Student: The target is the PTS IIA-like nitrogen-regulatory protein PtsN from Oceanospirillaceae.

Target sequence: MTLRIEDILTQERTLKAVPVTSKKKLLEQLASLVAENMATEHIGEASADDIYERLLGRERMGSTGIGEGIAIPHCRLLQCEQAMGVLLQLETPIDYDAIDGKPIDLVFALLVPEEATDEHLQILATLATNFSQESYRESLRNSPDSKHLYTRAIANA

Starting binder: GLTEEERAFLRKIANKEMYIAFKNIGKTVRAISKSKEGSKKARRLKRILKALAYKLVALFRILEALQ

Structure prediction before any mutation:
């Protein structure tokens, strides 16, 4: 079965105009959001500190900034029962040590269960394909609020 | 087994390969959009896109193993 962005993203995990000002604050915000939503969505249970450490662990191996102002932080999460995404558009672009040297303002975090599946392949490919398109990036960046950001993120590219 | 120096070098290579894969996905998607729908070229480009997707998954797993 092929996972779509709408299968891993929710309105509650999609936020516009996020006021973080550093990579550390971004990862902390992502971890907090994931911990809260895992509990309320019954996807499993992990502390924000644990999630932060896993995201930071991946970042220590090299930035997940993939260019064009996009970052895709990702990690395994032992207590995560299904893949989950978080989409943030930052109020102000931040330094993220991206390989192209550009600051980032669009962040799609991907958390996956311990066991890797073909669903990771499909989701990663879908994310990369969508974010590679200027029209998709501009549609997201021009969203007037979190609701439109979500609707546009899950629309066909 | 691998030394820490060897692991660090492989991490650097894997991260660079993820970035290159993303760039190549973008080039491939753009090429598909400029190609004639249903053509041999479009079908080949879609196979390349699928191969790039598999590469991303492999790189994800490689980086995990190098933590």
């Amino acid at each position: 079965m092929t996972l779509r962005i709408e299968d891993i993203l929710t309105q509650e995990r999609t936020l516009k105009a996020v006021p973080v000002t550093s990579k550390k604050k971004l990862l902390e915000q992502l971890a907090s959001l994931v911990a809260e939503n895992m509990a309320t969505e019954h996807i499993g249970e992990a502390s924000a500190d644990d999630i932060y450490e896993r995201l930071l662990g991946r970042e220590r191996m090299g930035s997940t900034g993939i260019g064009e102002g996009i970052a895709i932080p990702h990690c395994r999460l032992l207590q995560c029962e299904q893949a989950m995404g978080v989409l943030l558009q930052l109020e102000t672009p931040i330094d993220y040590d991206a390989i192209d040297g550009k600051p980032i303002d669009l962040v799609f975090a991907l958390l996956v269960p311990e066991e890797a599946t073909d669903e990771h392949l499909q989701i990663l490919a879908t994310l990369a394909t969508n974010f590679s398109q200027e029209s998709y990036r501009e549609s997201l960046r021009n969203s007037p609020d979190s609701k439109h950001l979500y609707t546009r993120a899950i629309a066909n590219a | 087994g691998l030394t820490e120096e060897e692991r660090a070098f492989l991490r650097k290579i894997a991260n660079k390969e993820m970035y290159i894969a993303f760039k190549n996905i973008g080039k491939t998607v753009r090429a598909i959009s400029k190609s004639k729908e249903g053509s041999k070229k479009a079908r080949r480009l879609k196979r390349i896109l699928k191969a790039l997707a598999y590469k991303l998954v492999a790189l994800f797993r490689i980086l995990e193993a190098l933590q």

Tutor: Every structure and every effect on binding here is computed, not measured.

Student: The first step is R61F. The binder's Arg61 sits near a like charge, the target's Arg76. Does the replacement improve binding?

Tutor: No, predicted binding is about the same. Phe61 rests against the target's Arg76 and Leu121, but removing the charge brings no evident benefit, so Arg61 stays.

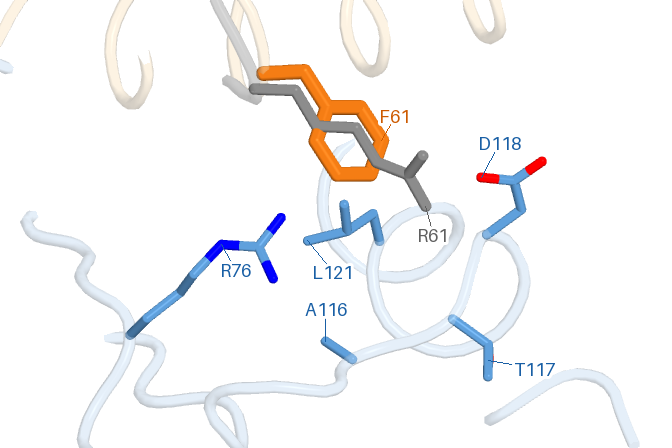
R61F near the target's Arg76 and Leu121, with the old side chain gray, the new one orange and target residues blue. Throughout, dashed lines are the polar contacts of just the one model drawn; the text counts only contacts that most of the models share.

Student: How do you rate E64Q? The binder's Glu64 forms a salt bridge with the target's Arg76.

Tutor: Highly beneficial, by prediction, making this the best design so far. Gln64 hydrogen-bonds to Arg76 instead, and the binder's Arg61 gains contact with the target's Leu121. Other contacts disappear, so the size of the gain is hard to explain.

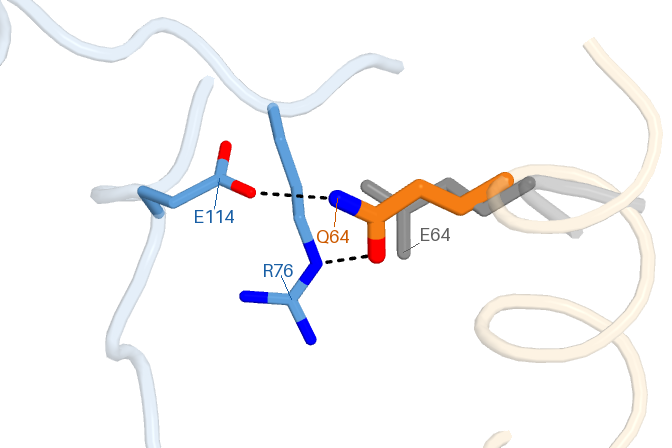
E64Q beside the target's Arg76 and Glu114.

Student: Do I25Y, V29R and F60Y weaken or strengthen the grip? Ile25 touches the target's Ala128 and Thr129, Val29 its Thr129 and Gln133, and Phe60 a patch including its Leu121 and Leu124.

Tutor: They greatly weaken the predicted grip. No reliable binding arrangement emerges. Larger, more polar groups may suit these sites poorly, but no single replacement can be blamed.

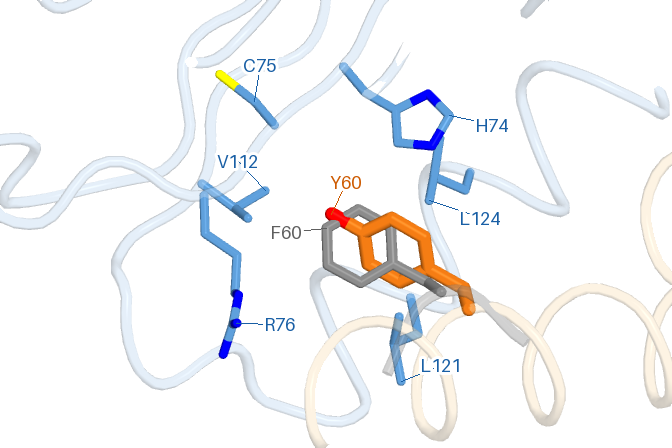
F60Y among the target's His74, Arg76, Leu121 and Leu124.

Student: Good or bad for binding: F22Y, V29L and R61K? Phe22 lies against the target's Ile66, Ile72 and Ala128, Val29 meets its Thr129 and Gln133, and Arg61 pairs with its Asp118.

Tutor: Very bad, as modelled. Lys61 keeps the salt bridge but loses a hydrogen bond to the target's Ala116 backbone. Tyr22 leaves the target's Ile72, and Leu29 its Gln133. These losses may add up.

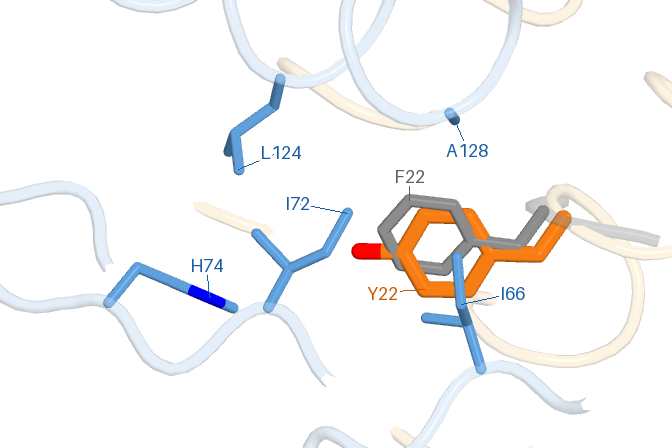
F22Y near the target's Ile66, Ile72 and Ala128.

Student: Does V29K alone, at that contact with the target's Thr129 and Gln133, improve binding?

Tutor: No, predicted binding is far worse. Lys29 reaches both residues, but the binder's Leu56 loses the target's Leu124. Perhaps a long, positive side chain here disturbs how the helices sit.

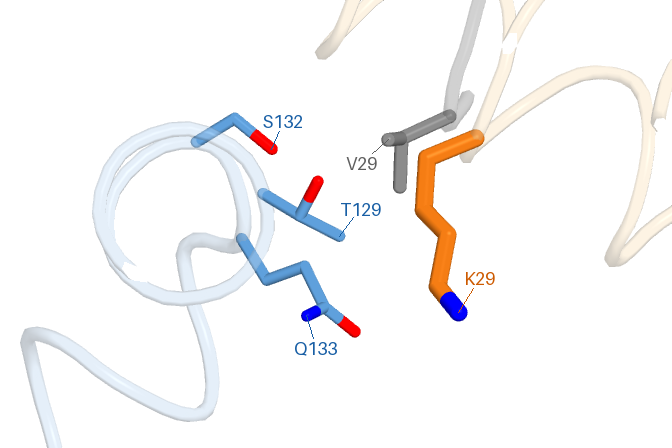
V29K beside the target's Thr129, Ser132 and Gln133.

Student: Rate I25S, which replaces the isoleucine resting on the target's Ala128 and Thr129.

Tutor: Most likely very harmful: the prediction cannot place the binder with confidence. Serine is probably too small to cover that stretch of target helix.

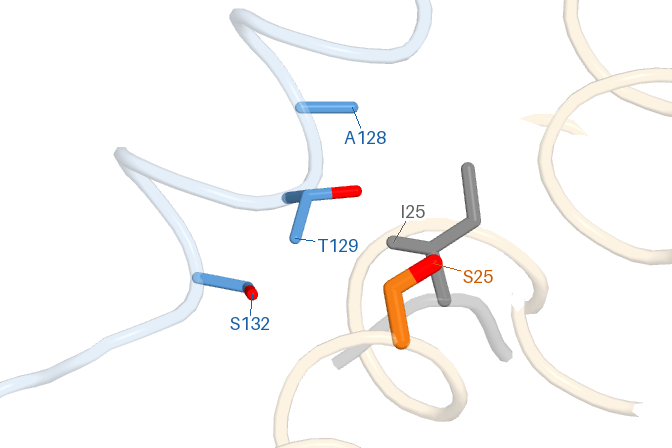
I25S near the target's Ala128, Thr129 and Ser132.

Student: What do N15H, V29H and A53V do to the grip? Asn15 hydrogen-bonds to the target's Arg58 and touches its Gly62, Val29 meets its Thr129 and Gln133, and Ala53 grazes its Gln122 and Ala125.

Tutor: They strengthen the predicted grip, and all are carried forward. His15 keeps the same partners, His29 retains Gln133, and Val53 makes only light contact. The binder's Tyr19 and Phe22 both gain the target's Gly67, though some contacts elsewhere go. A better fit against that loop may help, but the credit cannot be divided.

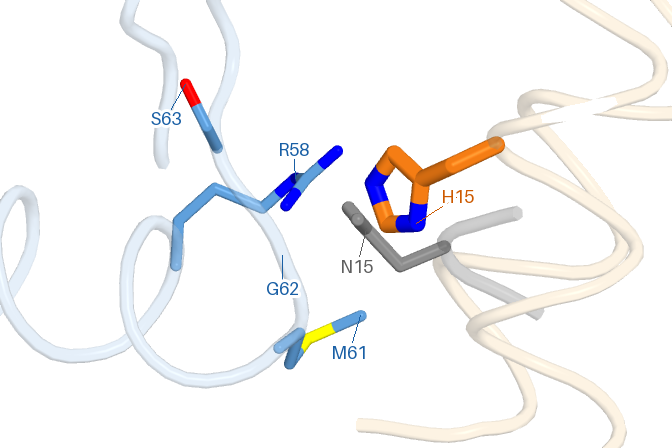
N15H beside the target's Arg58, Met61 and Gly62.

Student: Are F22L, L63F and Q64V good or bad? Phe22 now nestles between the target's Ile66 to Glu68 loop and its Ala128, Phe131 and Ser132. Leu63 touches the target's Met61, and Gln64 bonds to its Arg76.

Tutor: Very bad in the prediction, with no dependable placement. Leucine may underfill the ring's space, and valine's side chain cannot hydrogen-bond.

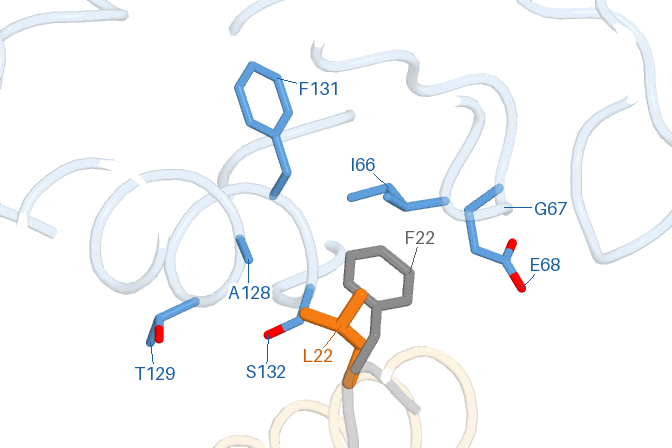
F22L among the target's Ile66, Ala128 and Phe131.

Student: Is binding better with G26Y, F60N and Q64Y? Gly26 skims the target's Ser132, Phe60 covers its Leu124 and Ala125, and Gln64 engages its Arg76.

Tutor: No, it is predicted to be much worse, and the arrangement is uncertain. Tyr26 may lack room, while Asn60 is probably a poor match for a nonpolar patch.

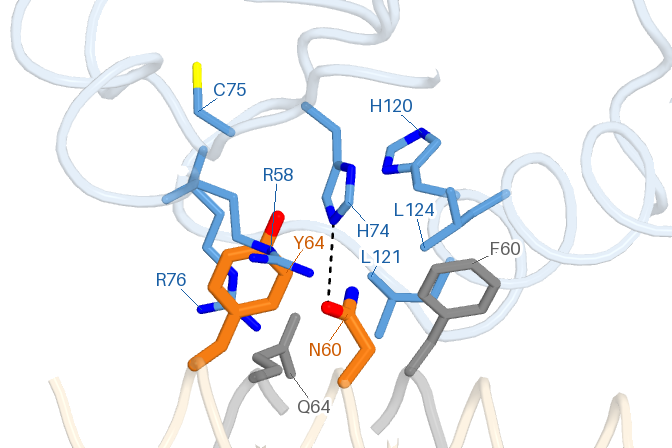
F60N and Q64Y near the target's Arg76, Leu121 and Leu124.

Student: How would you rate R11K, Y19W and F60M? Arg11 leans on the target's Met61, Tyr19 on its Gly67, Ile99 and Asp100, and Phe60 on its Leu124 and Ala125.

Tutor: They are expected to be very harmful, and no convincing complex forms. Each replacement keeps its broad chemical class, which suggests that shape matters at one or more of these positions.

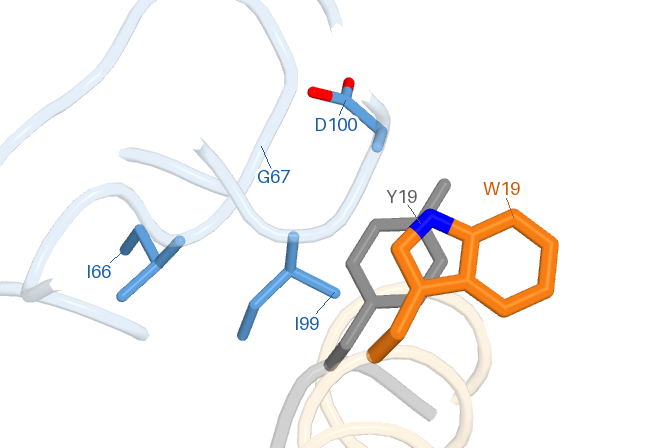
Y19W beside the target's Gly67, Ile99 and Asp100.

Student: Do F22R, I25V and Q64K tighten or loosen the grip? Phe22 sits between the target's loop and helix, Ile25 meets its Thr129 and Ser132, and Gln64 bonds to its Arg76.

Tutor: They loosen the computed grip sharply, leaving the contacts uncertain. Plausibly, Arg22 brings charge into a partly nonpolar site and Lys64 repels Arg76.

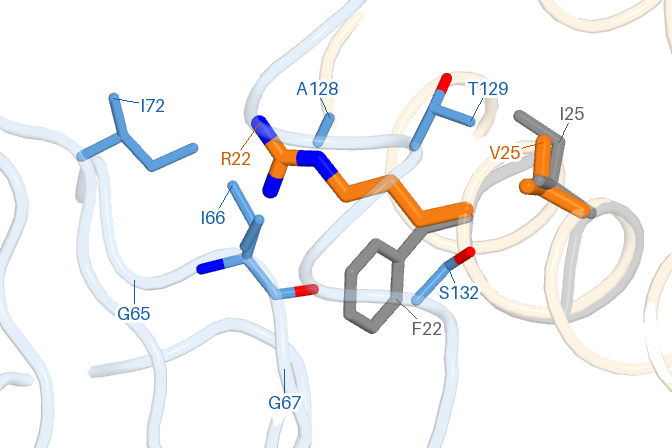
F22R and I25V overlaid on the earlier pose, near the target's Ile66, Ala128 and Thr129.

Student: Good or bad: F22Y, V57L and F60I? Phe22 occupies that same site, Val57 brushes the target's Leu121, Gln122 and Ala125, and Phe60 covers its Leu124 and Ala125.

Tutor: Very bad, by prediction. Yet Tyr22 hydrogen-bonds to the target's backbone at Gly67 and Phe131, and Leu57 and Ile60 both lie against the target helix. These contacts do not explain the decline.

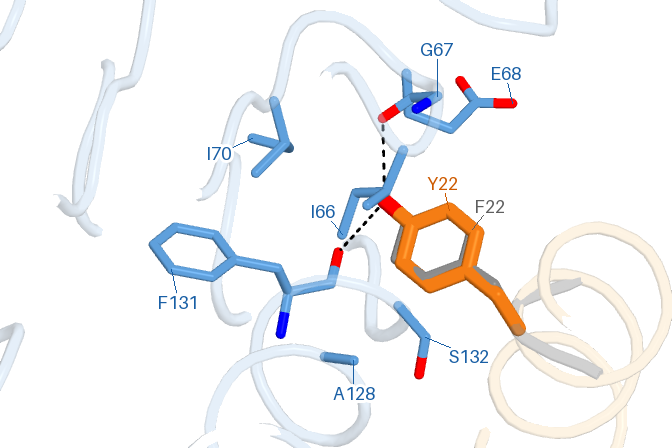
F22Y among the target's Ile66, Gly67 and Phe131.

Student: Does the binder do better with H15L, F22V and V57N? His15 bonds to the target's Arg58, Phe22 spans its loop and helix, and Val57 lies near its Leu121.

Tutor: No, modelled binding is far worse, with no trustworthy placement. Leu15 cannot supply that hydrogen bond, and Val22 probably leaves a gap.

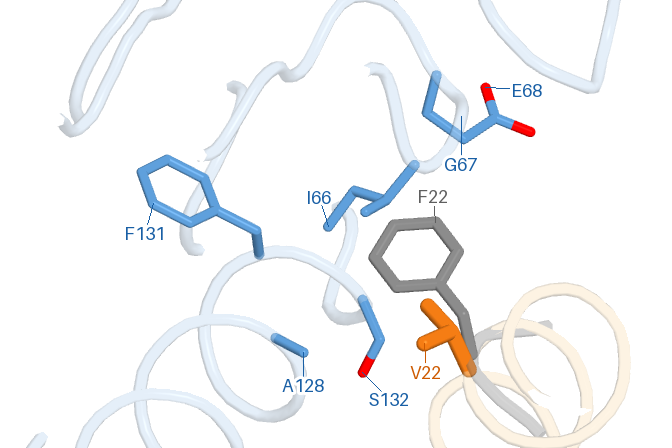
F22V overlaid on the earlier pose, near the target's Ile66, Ala128 and Phe131.

Student: Rate Y19H, F22V and Q64Y. Tyr19 touches the target's Gly67, Ile99 and Asp100, Phe22 its loop and helix, and Gln64 its Arg76.

Tutor: Very harmful, the prediction suggests. Of their target partners, His19 keeps only Ile99 and Val22 only Ser132, while Tyr64 trades Arg76 for His74, Leu121 and Leu124. The binder's Lys23 also loses its salt bridge to the target's Glu68. Thinner contact with the loops is a likely cause.

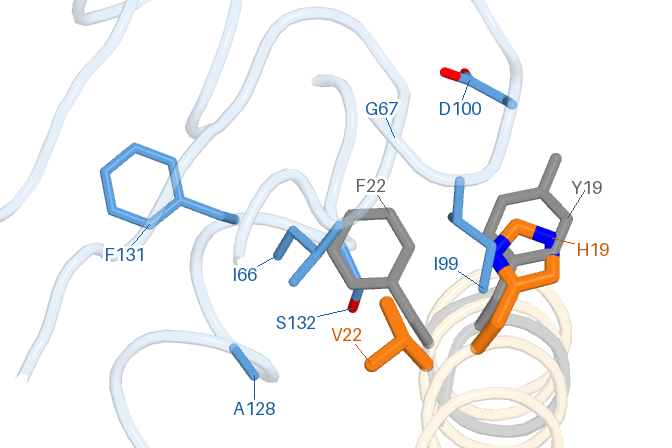
F22V and Y19H near the target's Ile66, Ile99 and Ser132.

Student: Is the grip weaker or stronger with F22R, H29S and Q67Y? Besides the Phe22 site, these affect His29 on the target's Gln133 and Gln67 on its Met61.

Tutor: Much weaker, as computed, and the binder's position is unresolved. Exchanging the ring for a charge is again a suspect, though it is not tested alone.

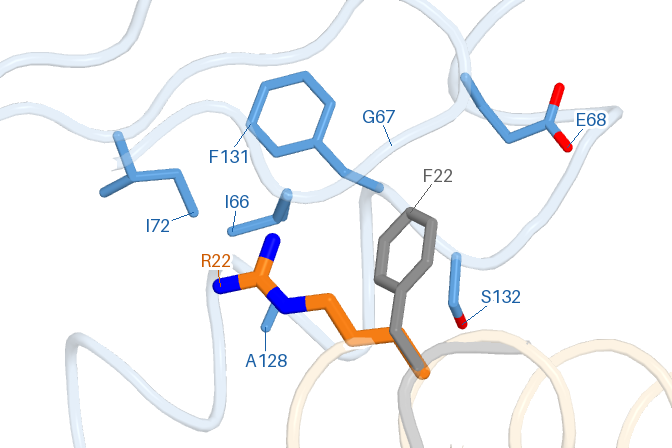
F22R overlaid on the earlier pose, near the target's Ile66, Glu68 and Phe131.

Student: Are H29V, V53I and Q64E good or bad? His29 touches the target's Gln133, Val53 grazes its Ala125 and Thr129, and Gln64 bonds to its Arg76.

Tutor: Neither, by prediction, so none is kept. Val29 and Ile53 have the same partners, while Glu64 forms a salt bridge with Arg76 and a hydrogen bond to the target's His120. The binder's Phe60 loses the target's Ala125, so gains and losses may cancel.

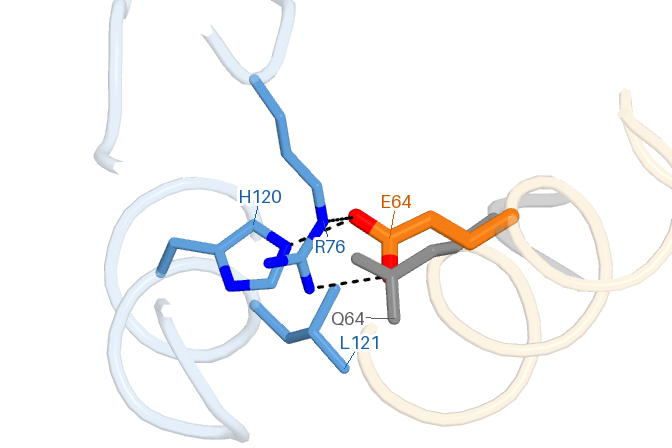
Q64E beside the target's Arg76, His120 and Leu121.

Student: Do R11L, G26H and V57S improve binding? Arg11 rests on the target's Met61, Gly26 skims its Ser132, and Val57 brushes its helix around Gln122.

Tutor: No, predicted binding is far worse, with no clear arrangement. His26 may crowd the target, as suspected for tyrosine there, and Ser57 offers less nonpolar surface.

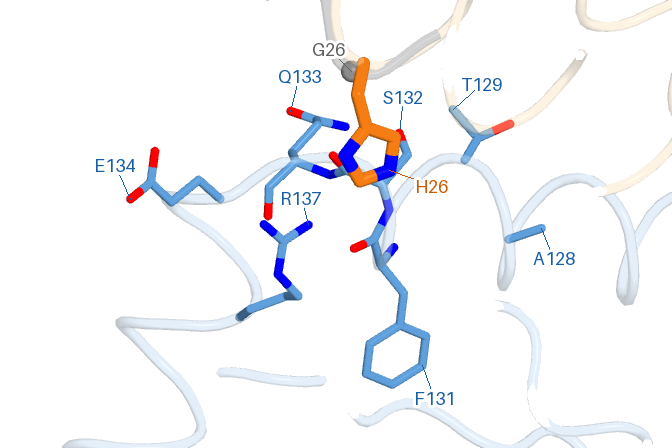
G26H overlaid on the earlier pose, near the target's Ser132 and Gln133.

Student: How does K40P rate? Lys40, in the binder's second helix, has no lasting target contact.

Tutor: Most likely neutral, according to the prediction. Pro40 makes no lasting contact either, which may be why it matters little. Lys40 stays.

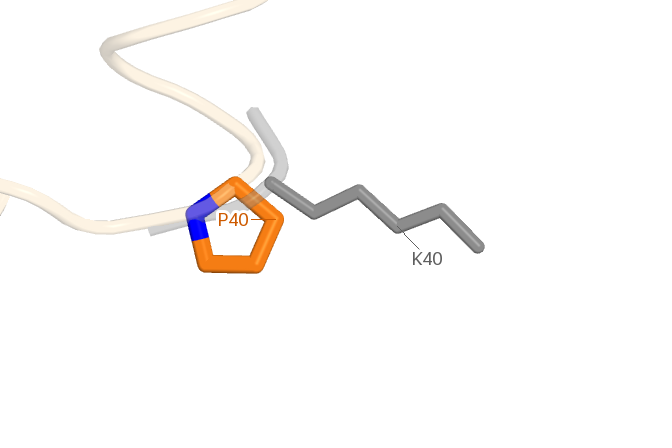
K40P, with no target residue close enough to show.

Student: Do M18I, I25Q and Q64E weaken or strengthen the grip? Met18 has no consistent partner, Ile25 touches the target's Thr129 and Ser132, and Gln64 bonds to its Arg76.

Tutor: They strengthen the predicted grip and are kept. Ile18 stays unengaged, Gln25 lies against Thr129 and hydrogen-bonds to it, and Glu64 engages the target's Arg76 and His120. Since Q64E also appears in a neutral combination, the Gln25 bond is a plausible contributor, but no variant isolates it.

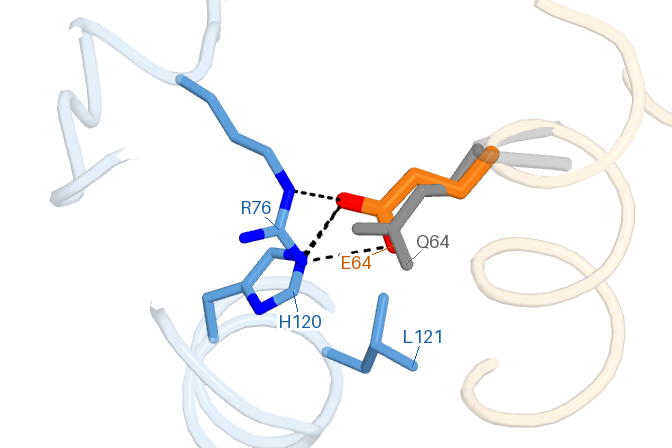
Q64E with the target's Arg76, His120 and Leu121.

Student: Which design is best overall?

Tutor: That one, with predicted binding far better than at the start. It carries N15H, M18I, I25Q, V29H and A53V, and position 64 is back to glutamate.

Final binder: GLTEEERAFLRKIAHKEIYIAFKNQGKTHRAISKSKEGSKKARRLKRILKALVYKLVALFRILEALQ

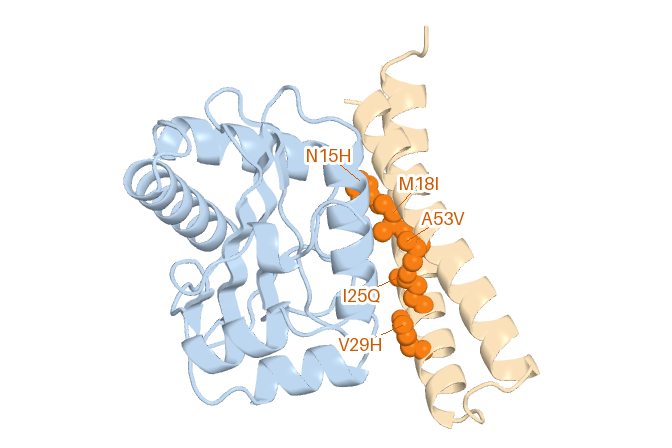
The final complex, with the target pale blue, the binder pale orange and side chains that differ from the start as orange spheres.

Student: What does this target want from a binder?

Tutor: On the binder's first helix, the predictions favor Phe22 between the target's Ile66 loop and Phe131 helix, with Tyr19 against its Ile99 and Asp100. Every design replacing Phe22 fares far worse, though always alongside other replacements. Position 25 seems to need a medium-sized side chain that reaches the target's Thr129, such as glutamine or isoleucine. Around these, His15 bonds to the target's Arg58, Lys23 pairs with its Glu68, and histidine or valine at 29 meets its Gln133.

On the second helix, they favor nonpolar Leu56, Val57 and Phe60 against the target's Leu121 to Ala125 stretch, Arg61 by its Asp118, and glutamate or glutamine at 64 facing its Arg76. Which of those two is better may depend on the rest of the binder. Arg11, Leu63 and Gln67 gather around the target's Met61.

The clearest things to avoid are serine at binder position 25 and lysine at 29, each predicted to be very harmful alone. Combined replacements also argue, less directly, against bulk at 26 and against altering the rings at 19, 22 and 60, even conservatively.